The target is the ribonuclease P protein component from Chloroflexota.

Target sequence: MRKQLRLRRAKDFARLRQQGQTIRHPLMILSLLPNDLPYNRYGIITSKRLGNAVKRNRTRRLIREAVRLLHDGLKQGYDVVIITRHESVGKPYKVIQEAVYQLFLRVNLVKENK

Starting nanobody, numbered sequentially along the chain: QVQLQESGGGLVQAGGSLRLSCAASGRLFGRYTAGWFRQAPGKEREFVAAVFGYTGLTYNADSVKGRFTISRDNAKNTVSLQMNSLKPEDTAVYYCAALLGFGFRASDVLYWGQGTQVTVSS

Co-folded model of the target and the binder:
């Protein structure tokens, strides 16, 4: 995922937490807020309570890959944070991929068919 | 606005096979998880099988694992359930369903079909 598409600053995460639309899913939580950019930015939060660094890094990598594959099919101009829940640890990639897709579908970010 | 219509139900002997089909209307059906639920007399609707809209990953209830196969054809806007090695306890009304979410509960279903009867004689 390109560096400019990553949400990094603490103030951007705080703005999302305070003002964002939030959707819950058994495997993860998605928060969404419009930005002033022609592209989406993405952040992924994993808590230390999910497990050791290896498990957390695997989960983050799977979500990042799922988002990367979906990015061009999404409406642009939003900051997005995905917060992992402990049920996501150990899930196969296709389960994570479907969860990410369904969250974007629920918030109406998936582009209409062409 | 998804409308679902099941077909392929009927009477079959134990050990036999049936193939259920579900025709969907609506241009966005392929985005939904498609599933089958069933309801035996005096019981609640229970999950049978599902196939995800995006990844195509499938799930089966434990009671039908290895015997039933769900598949979908997004070009024809259909979902099918191949039922092999049928048992009398598989007797039920089978419902096609469109849903979003995980856990495959009847409460997650957004659109139901009208149902088709499957009867397995001993």
């Amino acid at each position: 995922m390109r560096k400019q598409l990553r949400l990094r600053r603490a103030k951007d995460f705080a703005r999302l937490r305070q003002q964002g639309q939030t959707i819950r899913h058994p495997l993860m939580i998605l928060s969404l807020l419009p930005n002033d950019l022609p592209y989406n930015r993405y952040g992924i939060i994993t808590s230390k309570r999910l497990g050791n660094a290896v498990k957390r890094n695997r989960t983050r990598r799977l979500i990042r890959e799922a988002v990367r594959l979906l990015h061009d099919g999404l409406k642009q101009g939003y900051d997005v944070v995905i917060i992992t829940r402990h049920e996501s640890v150990g899930k196969p990639y296709k389960v994570i991929q479907e969860a990410v897709y369904q969250l974007f579908l629920r918030v109406n970010l998936v582009k209409e068919n062409k | 606005q998804v409308q679902l219509q099941e077909s392929g139900g009927g009477l079959v002997q134990a050990g036999g096979s049936l193939r259920l089909s579900c025709a969907a209307s609506g241009r966005l059906f392929g985005r939904y998880t498609a599933g089958w639920f069933r309801q035996a007399p005096g019981k609640e609707r229970e999950f049978v099988a599902a196939v995800f809209g995006y990844t195509g990953l499938t799930y089966n209830a434990d009671s039908v694992k290895g015997r039933f196969t769900i598949s979908r054809d997004n070009a024809k806007n259909t979902v099918s359930l191949q039922m092999n090695s049928l048992k009398p306890e598989d007797t039920a009304v089978y419902y096609c369903a469109a849903l979003l979410g995980f856990g495959f509960r009847a409460s997650d279903v957004l659109y139901w079909g009208q149902g088709t009867q499957v009867t397995v004689s001993s």

All structures here, and the effect of each mutation, are computed predictions rather than measurements.

The first variant changes the binder's Thr33 to Asn in CDR1 and Leu100 to Val in CDR3. In silico, its affinity falls far below that of the starting design, which stays as the reference. Thr33 only grazes target Glu98 and Gln102, while Leu100 rests against target Leu105, and the variant cannot be placed reliably. Valine may be too short to reach Leu105, but the two mutations cannot be judged separately.

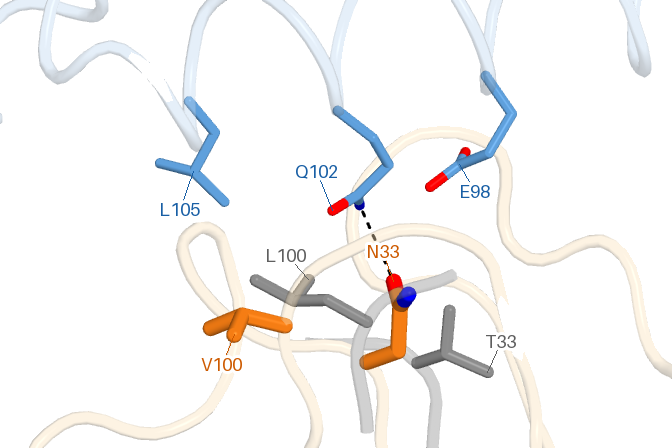
Thr33 to Asn and Leu100 to Val near target Glu98, Gln102 and Leu105, with old side chains gray, new ones orange and target residues blue. Each close-up shows one of several predicted models, with close polar atoms joined by dashes; the text follows the consensus of the predictions, so the two can differ.

Next come Arg31 to Ser in CDR1 and Tyr59 to Gln in CDR2. This variant is predicted to bind much worse, with no dependable binding mode. Arg31 lies against target Leu105 and hydrogen-bonds to the backbone of target Lys111, whereas Tyr59 scarcely meets target Val95. Serine lacks arginine's reach, making it the likelier cause, though that is an inference.

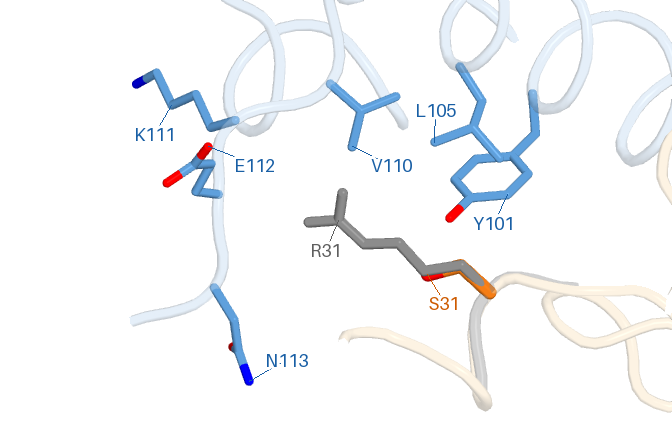
Arg31 to Ser near target Leu105 and Lys111, with the variant laid onto the earlier design's pose.

Modeling suggests that, on changing Tyr54 to Leu in CDR2 and Gly101 to Ala in CDR3, the binder gains a great deal of affinity. This variant becomes the reference. Leu54 gives up tyrosine's contact with target Leu70 but still packs against target Gln97 and Tyr101. Both positions keep their backbone hydrogen bonds, 54 to target Glu98 and 101 to target Gln102. Elsewhere, binder Arg31 gains target Tyr101 and binder Leu100 gains target Gln102, while binder Thr55 and Phe102 lose some packing.

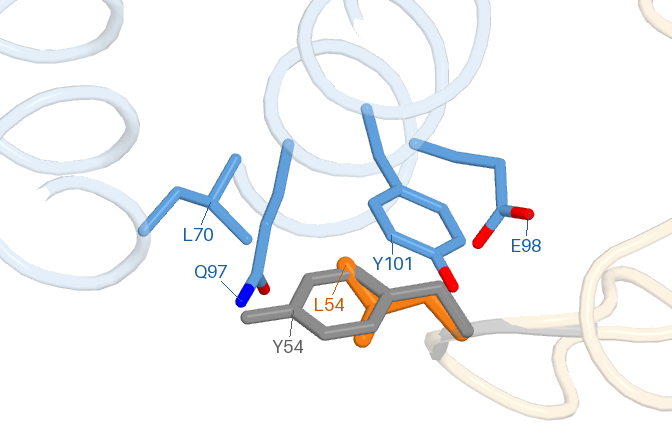
Tyr54 to Leu among target Leu70, Gln97, Glu98 and Tyr101.

Our calculations indicate that returning Ala101 to Gly, with Leu54 retained, strongly disfavors complex formation. The backbone bond to target Gln102 survives, but binder Phe102 loses touch with target Leu27. This variant isolates position 101 and shows that the alanine matters. Glycine allows many backbone conformations, so even a methyl group may help hold CDR3 in a useful shape.

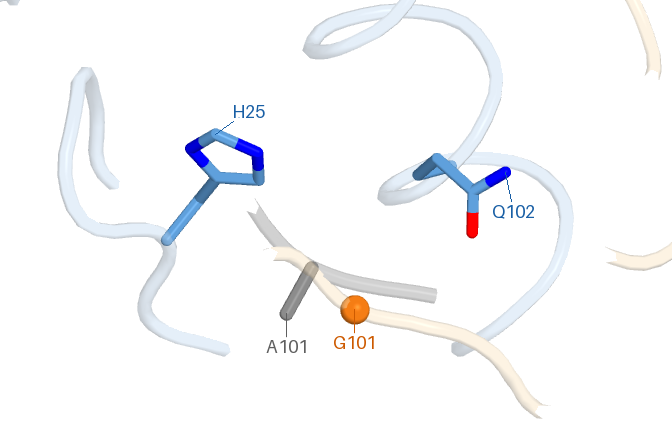
Ala101 to Gly beside target His25 and Gln102.

With Phe102 to Thr in CDR3, predicted affinity is far lower than that of the reference. The phenyl ring packs against target Leu27 and Val95, and with threonine no convincing complex emerges. In this version of the loop, a small polar residue apparently cannot replace that hydrophobic contact.

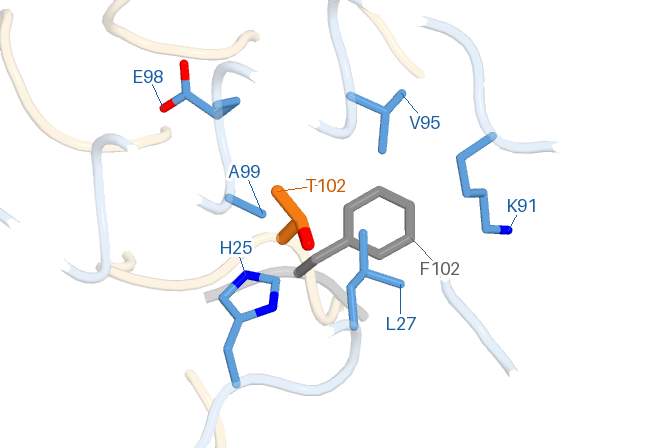
Phe102 to Thr near target His25, Leu27 and Val95.

In silico, changing Arg27 to Asn in CDR1 lowers affinity relative to the reference. Arginine only brushes target Glu112, and asparagine only brushes target Asn113. The more telling changes are distant: despite some new contacts elsewhere, binder Gly53 and Leu54 both lose their backbone bonds to target Glu98. A peripheral residue may thus influence how the whole binder sits.

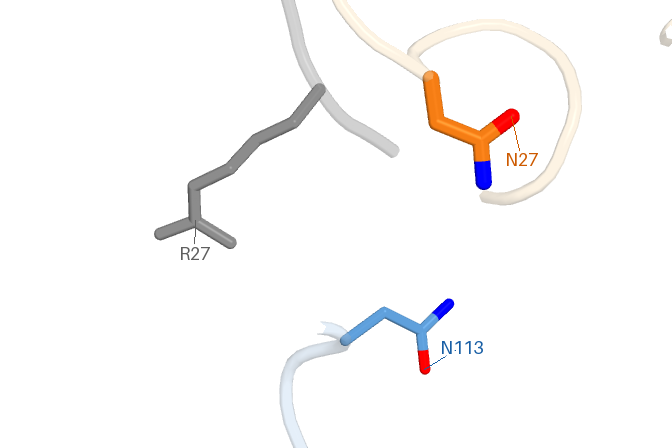
Arg27 to Asn near target Asn113, with the old binder laid onto the new pose.

The Thr55 to Leu variant, in CDR2, is expected to bind the target much worse. Thr55 packs against target Lys94 and Gln97 and hydrogen-bonds to target Glu98 through both backbone and side chain. Leucine is bulkier and has no hydroxyl to offer the carboxylate. Either could explain why the variant finds no reliable fit.

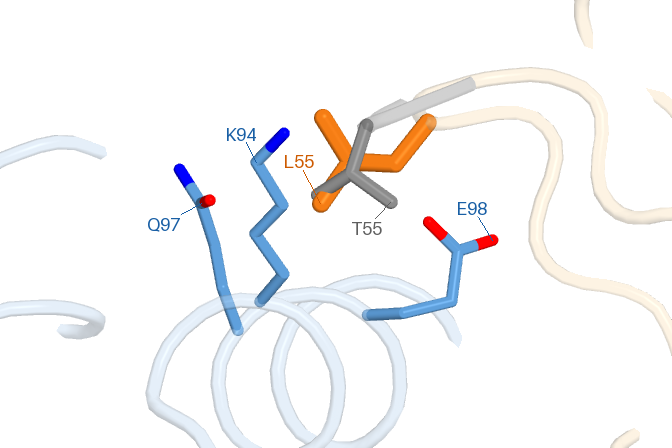
Thr55 to Leu beside target Lys94, Gln97 and Glu98.

Modeling suggests that the binder loses affinity on changing Leu100 to Phe. Leucine contacts target Gln102, Leu105 and Arg106, but the ring keeps only the last two. Binder Phe102 also trades target Leu27 and Val95 for His25 and Arg106. The larger side chain seems to shift CDR3 rather than fill spare room.

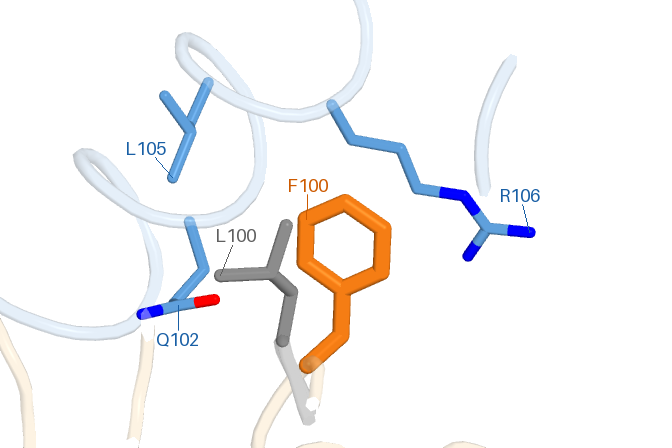
Leu100 to Phe against target Gln102, Leu105 and Arg106.

Our calculations indicate that Ala101 to Thr favors complex formation, and this variant becomes the reference. The backbone bond to target Gln102 persists. Binder Leu100 loses its packing on that residue, but binder Thr55 gains packing on target Glu98, Leu57 on target Lys94, and Phe102 on target His25. Since the gains lie at other positions, the branched threonine probably acts by shaping the loop.

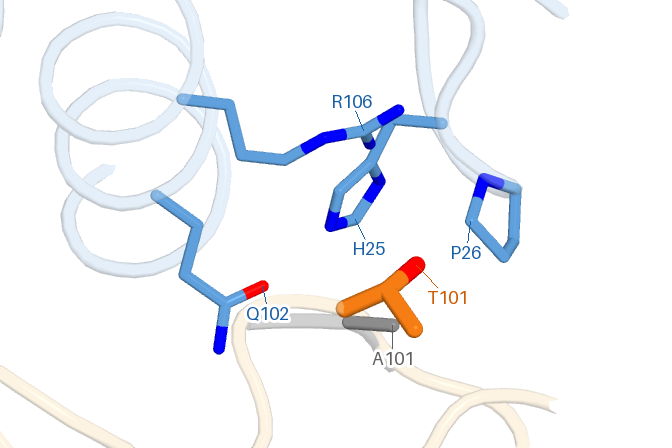
Ala101 to Thr near target His25, Pro26, Gln102 and Arg106.

For Thr55 to Val, computed affinity is far lower than that of the reference, and no trustworthy pose appears. Valine has nearly the shape of threonine, with a methyl replacing the hydroxyl, so bulk is an unlikely explanation. Taken with the leucine result, this points to the side-chain hydrogen bond to target Glu98.

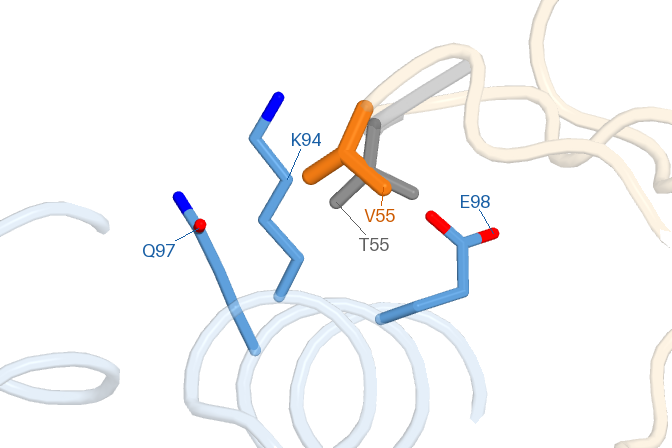
Thr55 to Val beside target Lys94, Gln97 and Glu98.

In silico, Phe102 to Thr together with Gly103 to Glu improves affinity, and both mutations enter the reference. Phe102 spreads over target His25, Pro26, Leu27, Val95, Glu98, Ala99 and Gln102, while Thr102 touches just His25 and Ala99. Glu103 packs against target Pro26, where glycine made no lasting contact, and binder Leu100 regains target Gln102.

Recall that Thr102 fared badly on its own. It now has two different neighbors, Thr101 and Glu103, and either may account for the reversal. A substitution has to be judged within its loop.

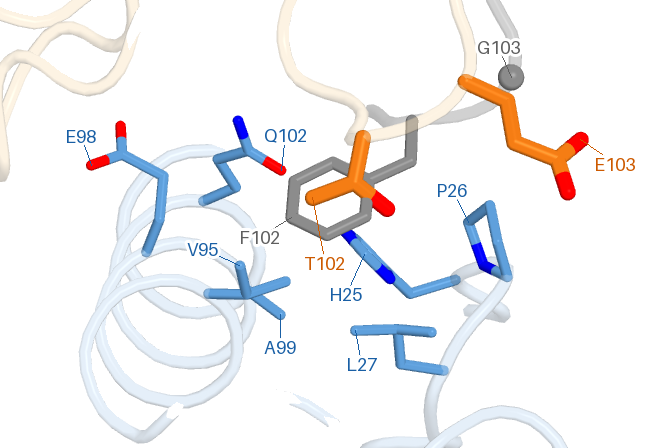
Phe102 to Thr and Gly103 to Glu near target His25, Pro26, Leu27 and Ala99.

The variant with Arg31 to Val and Thr101 to Asn is predicted to bind worse. Val31 still touches target Leu105 but loses target Tyr101 and the hydrogen bond to the target Lys111 backbone. Asn101 keeps the backbone bond to target Gln102 and adds packing on target Pro26, and binder Thr102 gains its own backbone bond to Gln102. The lost arginine contacts may outweigh these additions, though neither mutation is isolated.

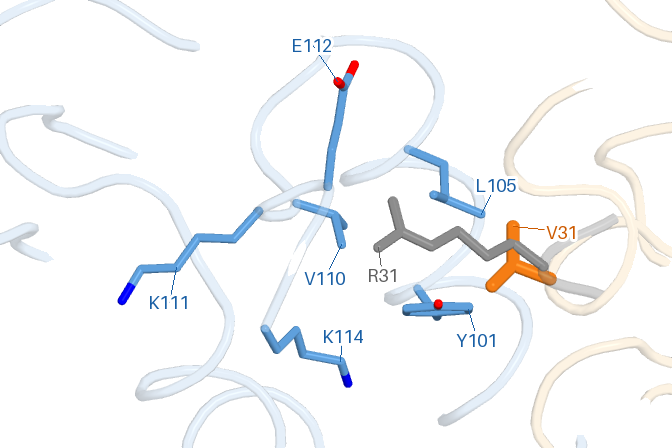
Arg31 to Val near target Tyr101, Leu105 and Lys111.

Modeling suggests that changing Leu54 to Val and Leu100 to Thr costs much of the binder's affinity, leaving its position uncertain. Leu54 covers target Gln97 and Tyr101, and Leu100 covers target Gln102, Leu105 and Arg106. Both replacements are shorter and branch closer to the backbone, so either may fall short of the target helix.

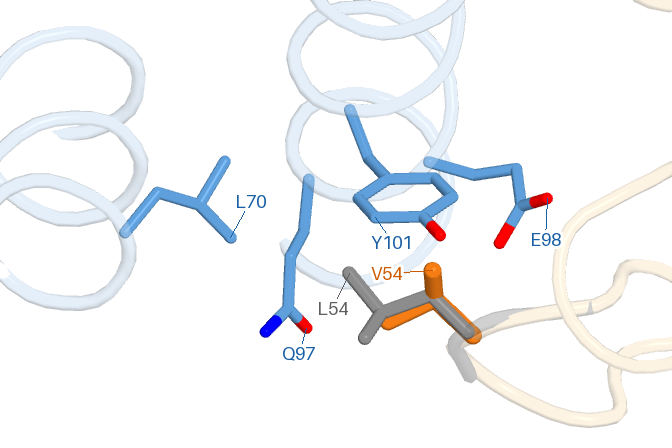
Leu54 to Val near target Leu70, Gln97, Glu98 and Tyr101.

Our calculations indicate that Phe52 to Gly in CDR2 strongly disfavors the complex, for which no clear arrangement is found. The ring lies against target Glu98, the residue that the next three binder positions hydrogen-bond to. Removing it may both expose those bonds to water and loosen the loop.

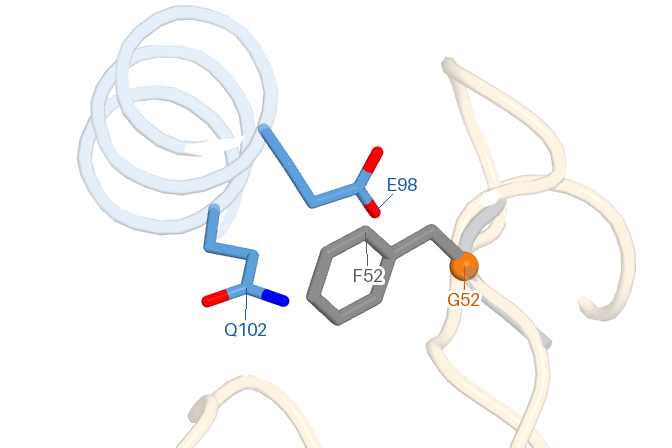
Phe52 to Gly beside target Glu98 and Gln102.

With Leu57 to Asp in CDR2, affinity is expected to be lower than that of the reference. Aspartate keeps the packing on target Lys94 and adds a salt bridge to it, while binder Leu54 gains target Leu70 and binder Thr102 gains target Val95. These contacts do not explain the decline. Possibly the salt bridge fails to repay the cost of stripping water from the two charges.

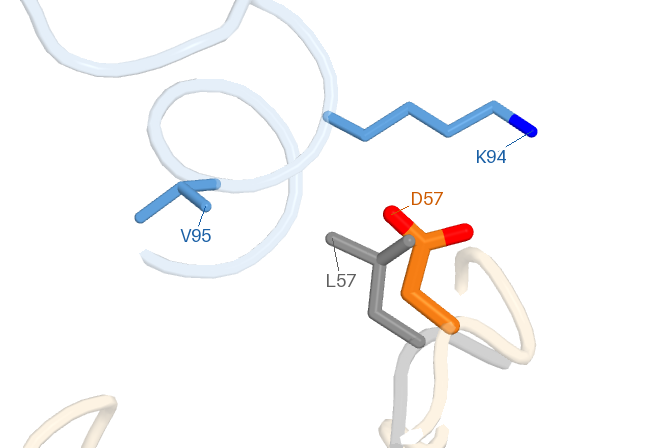
Leu57 to Asp beside target Lys94 and Val95.

In silico, Leu54 to Tyr with Leu100 to Tyr reduces affinity sharply. Tyr54 keeps leucine's contacts and reaches target Leu70 again, but Tyr100 holds only target Arg106, losing Gln102 and Leu105. Binder Thr33 and Thr101 also lose their hydrogen bonds to target Gln102, although binder Arg31 gains one. The damage around position 100 echoes the phenylalanine result, but Tyr54 may contribute.

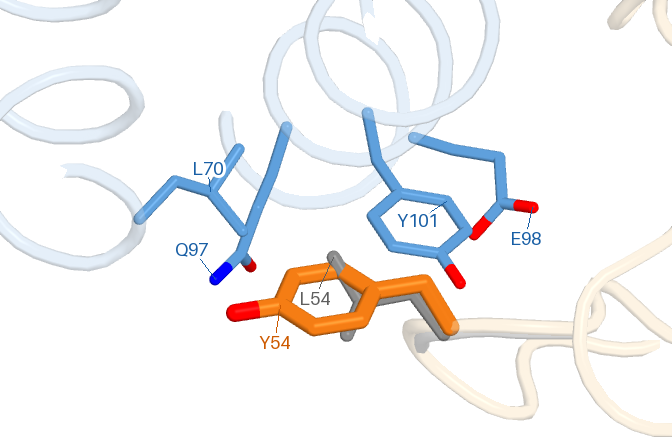
Leu54 to Tyr among target Leu70, Gln97, Glu98 and Tyr101.

The Phe52 to Asn variant is predicted to bind much worse. The packing on target Glu98 is gone, and the binder adopts a different pose in which Asn52 merely skims target Asn108. Asparagine restrains the backbone more than glycine does and still fares badly, suggesting that the large nonpolar side chain itself matters.

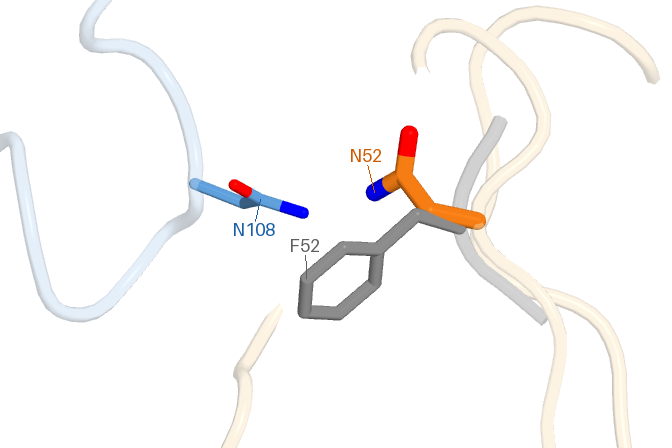
Phe52 to Asn near target Asn108, with the old binder laid onto the new pose.

Modeling suggests a large loss of affinity on changing Leu54 to Met and Leu57 to Gln. Met54 keeps leucine's contacts and adds target Leu70, Gln57 still packs against target Lys94, and binder Arg27 gains a salt bridge to target Glu112. The contacts offer no explanation. Both new side chains are more flexible than leucine and may cost more to immobilize.

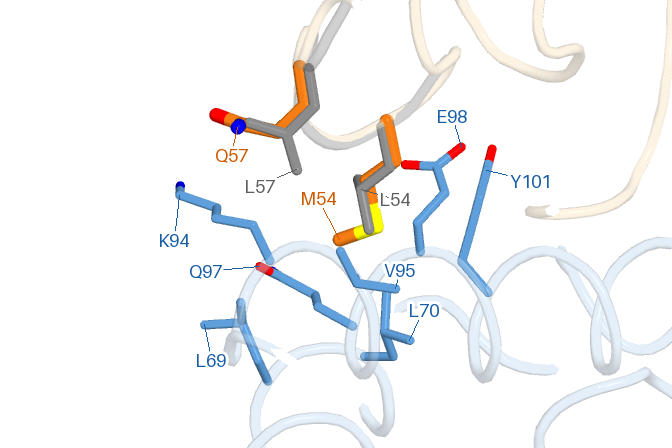
Leu54 to Met and Leu57 to Gln near target Leu70, Lys94, Gln97 and Tyr101.

Our calculations indicate that Gly53 to Thr in CDR2 strongly disfavors complex formation. The backbone bond to target Glu98 remains, and binder Arg31 loses its packing on target Tyr101, a small change for so large an effect. This turn may need glycine's conformational freedom, or have little room for a branched side chain.

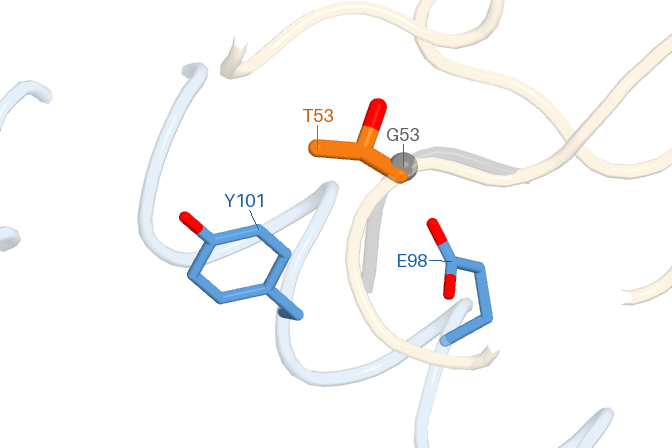
Gly53 to Thr beside target Glu98 and Tyr101.

The best design overall carries Tyr54 to Leu, Gly101 to Thr, Phe102 to Thr and Gly103 to Glu. It is predicted to bind far better than the starting nanobody, with a confidently modeled interface.

Final sequence: QVQLQESGGGLVQAGGSLRLSCAASGRLFGRYTAGWFRQAPGKEREFVAAVFGLTGLTYNADSVKGRFTISRDNAKNTVSLQMNSLKPEDTAVYYCAALLTTEFRASDVLYWGQGTQVTVSS

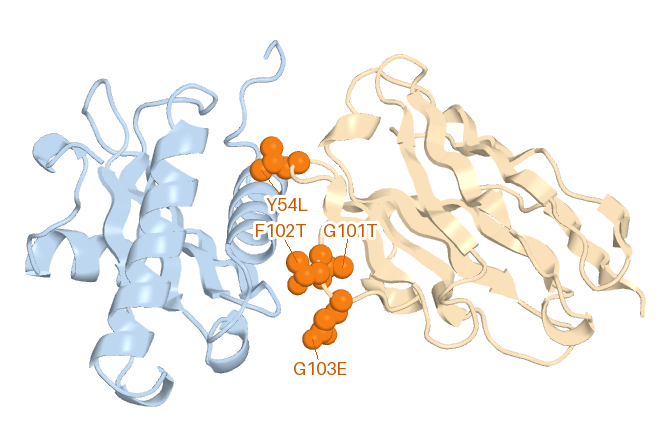
The final complex, with the target pale blue, the binder pale orange and side chains that differ from the start as orange spheres.

The predictions favor a binder that grips the target helix running from Lys94 to Arg106, anchored on Glu98 and Gln102. Around target Glu98, they favor a large nonpolar ring at binder position 52, glycine at 53, backbone hydrogen bonds from 53 through 55, and the hydroxyl of Thr55. Target Gln102 takes hydrogen bonds from binder Thr33 and from the backbone at binder position 101, where threonine does better than alanine, and alanine much better than glycine.

Leucine is the favored side chain at binder positions 54, 57 and 100, though the evidence at 54 comes only from paired mutations. At the edges, binder Arg31 spans target Tyr101, Leu105 and the Lys111 backbone, and Arg27 is better kept than changed to asparagine. Binder Thr102 and Glu103 meet target His25, Pro26 and Ala99, and are supported only as a pair following Thr101.

The predictions argue against removing the ring at binder position 52 or the hydroxyl at 55, and against threonine at 53, aspartate at 57 or an aromatic residue at 100. Extra contacts are no guarantee: variants that add a salt bridge to target Lys94 or reach target Leu70 still lose predicted affinity.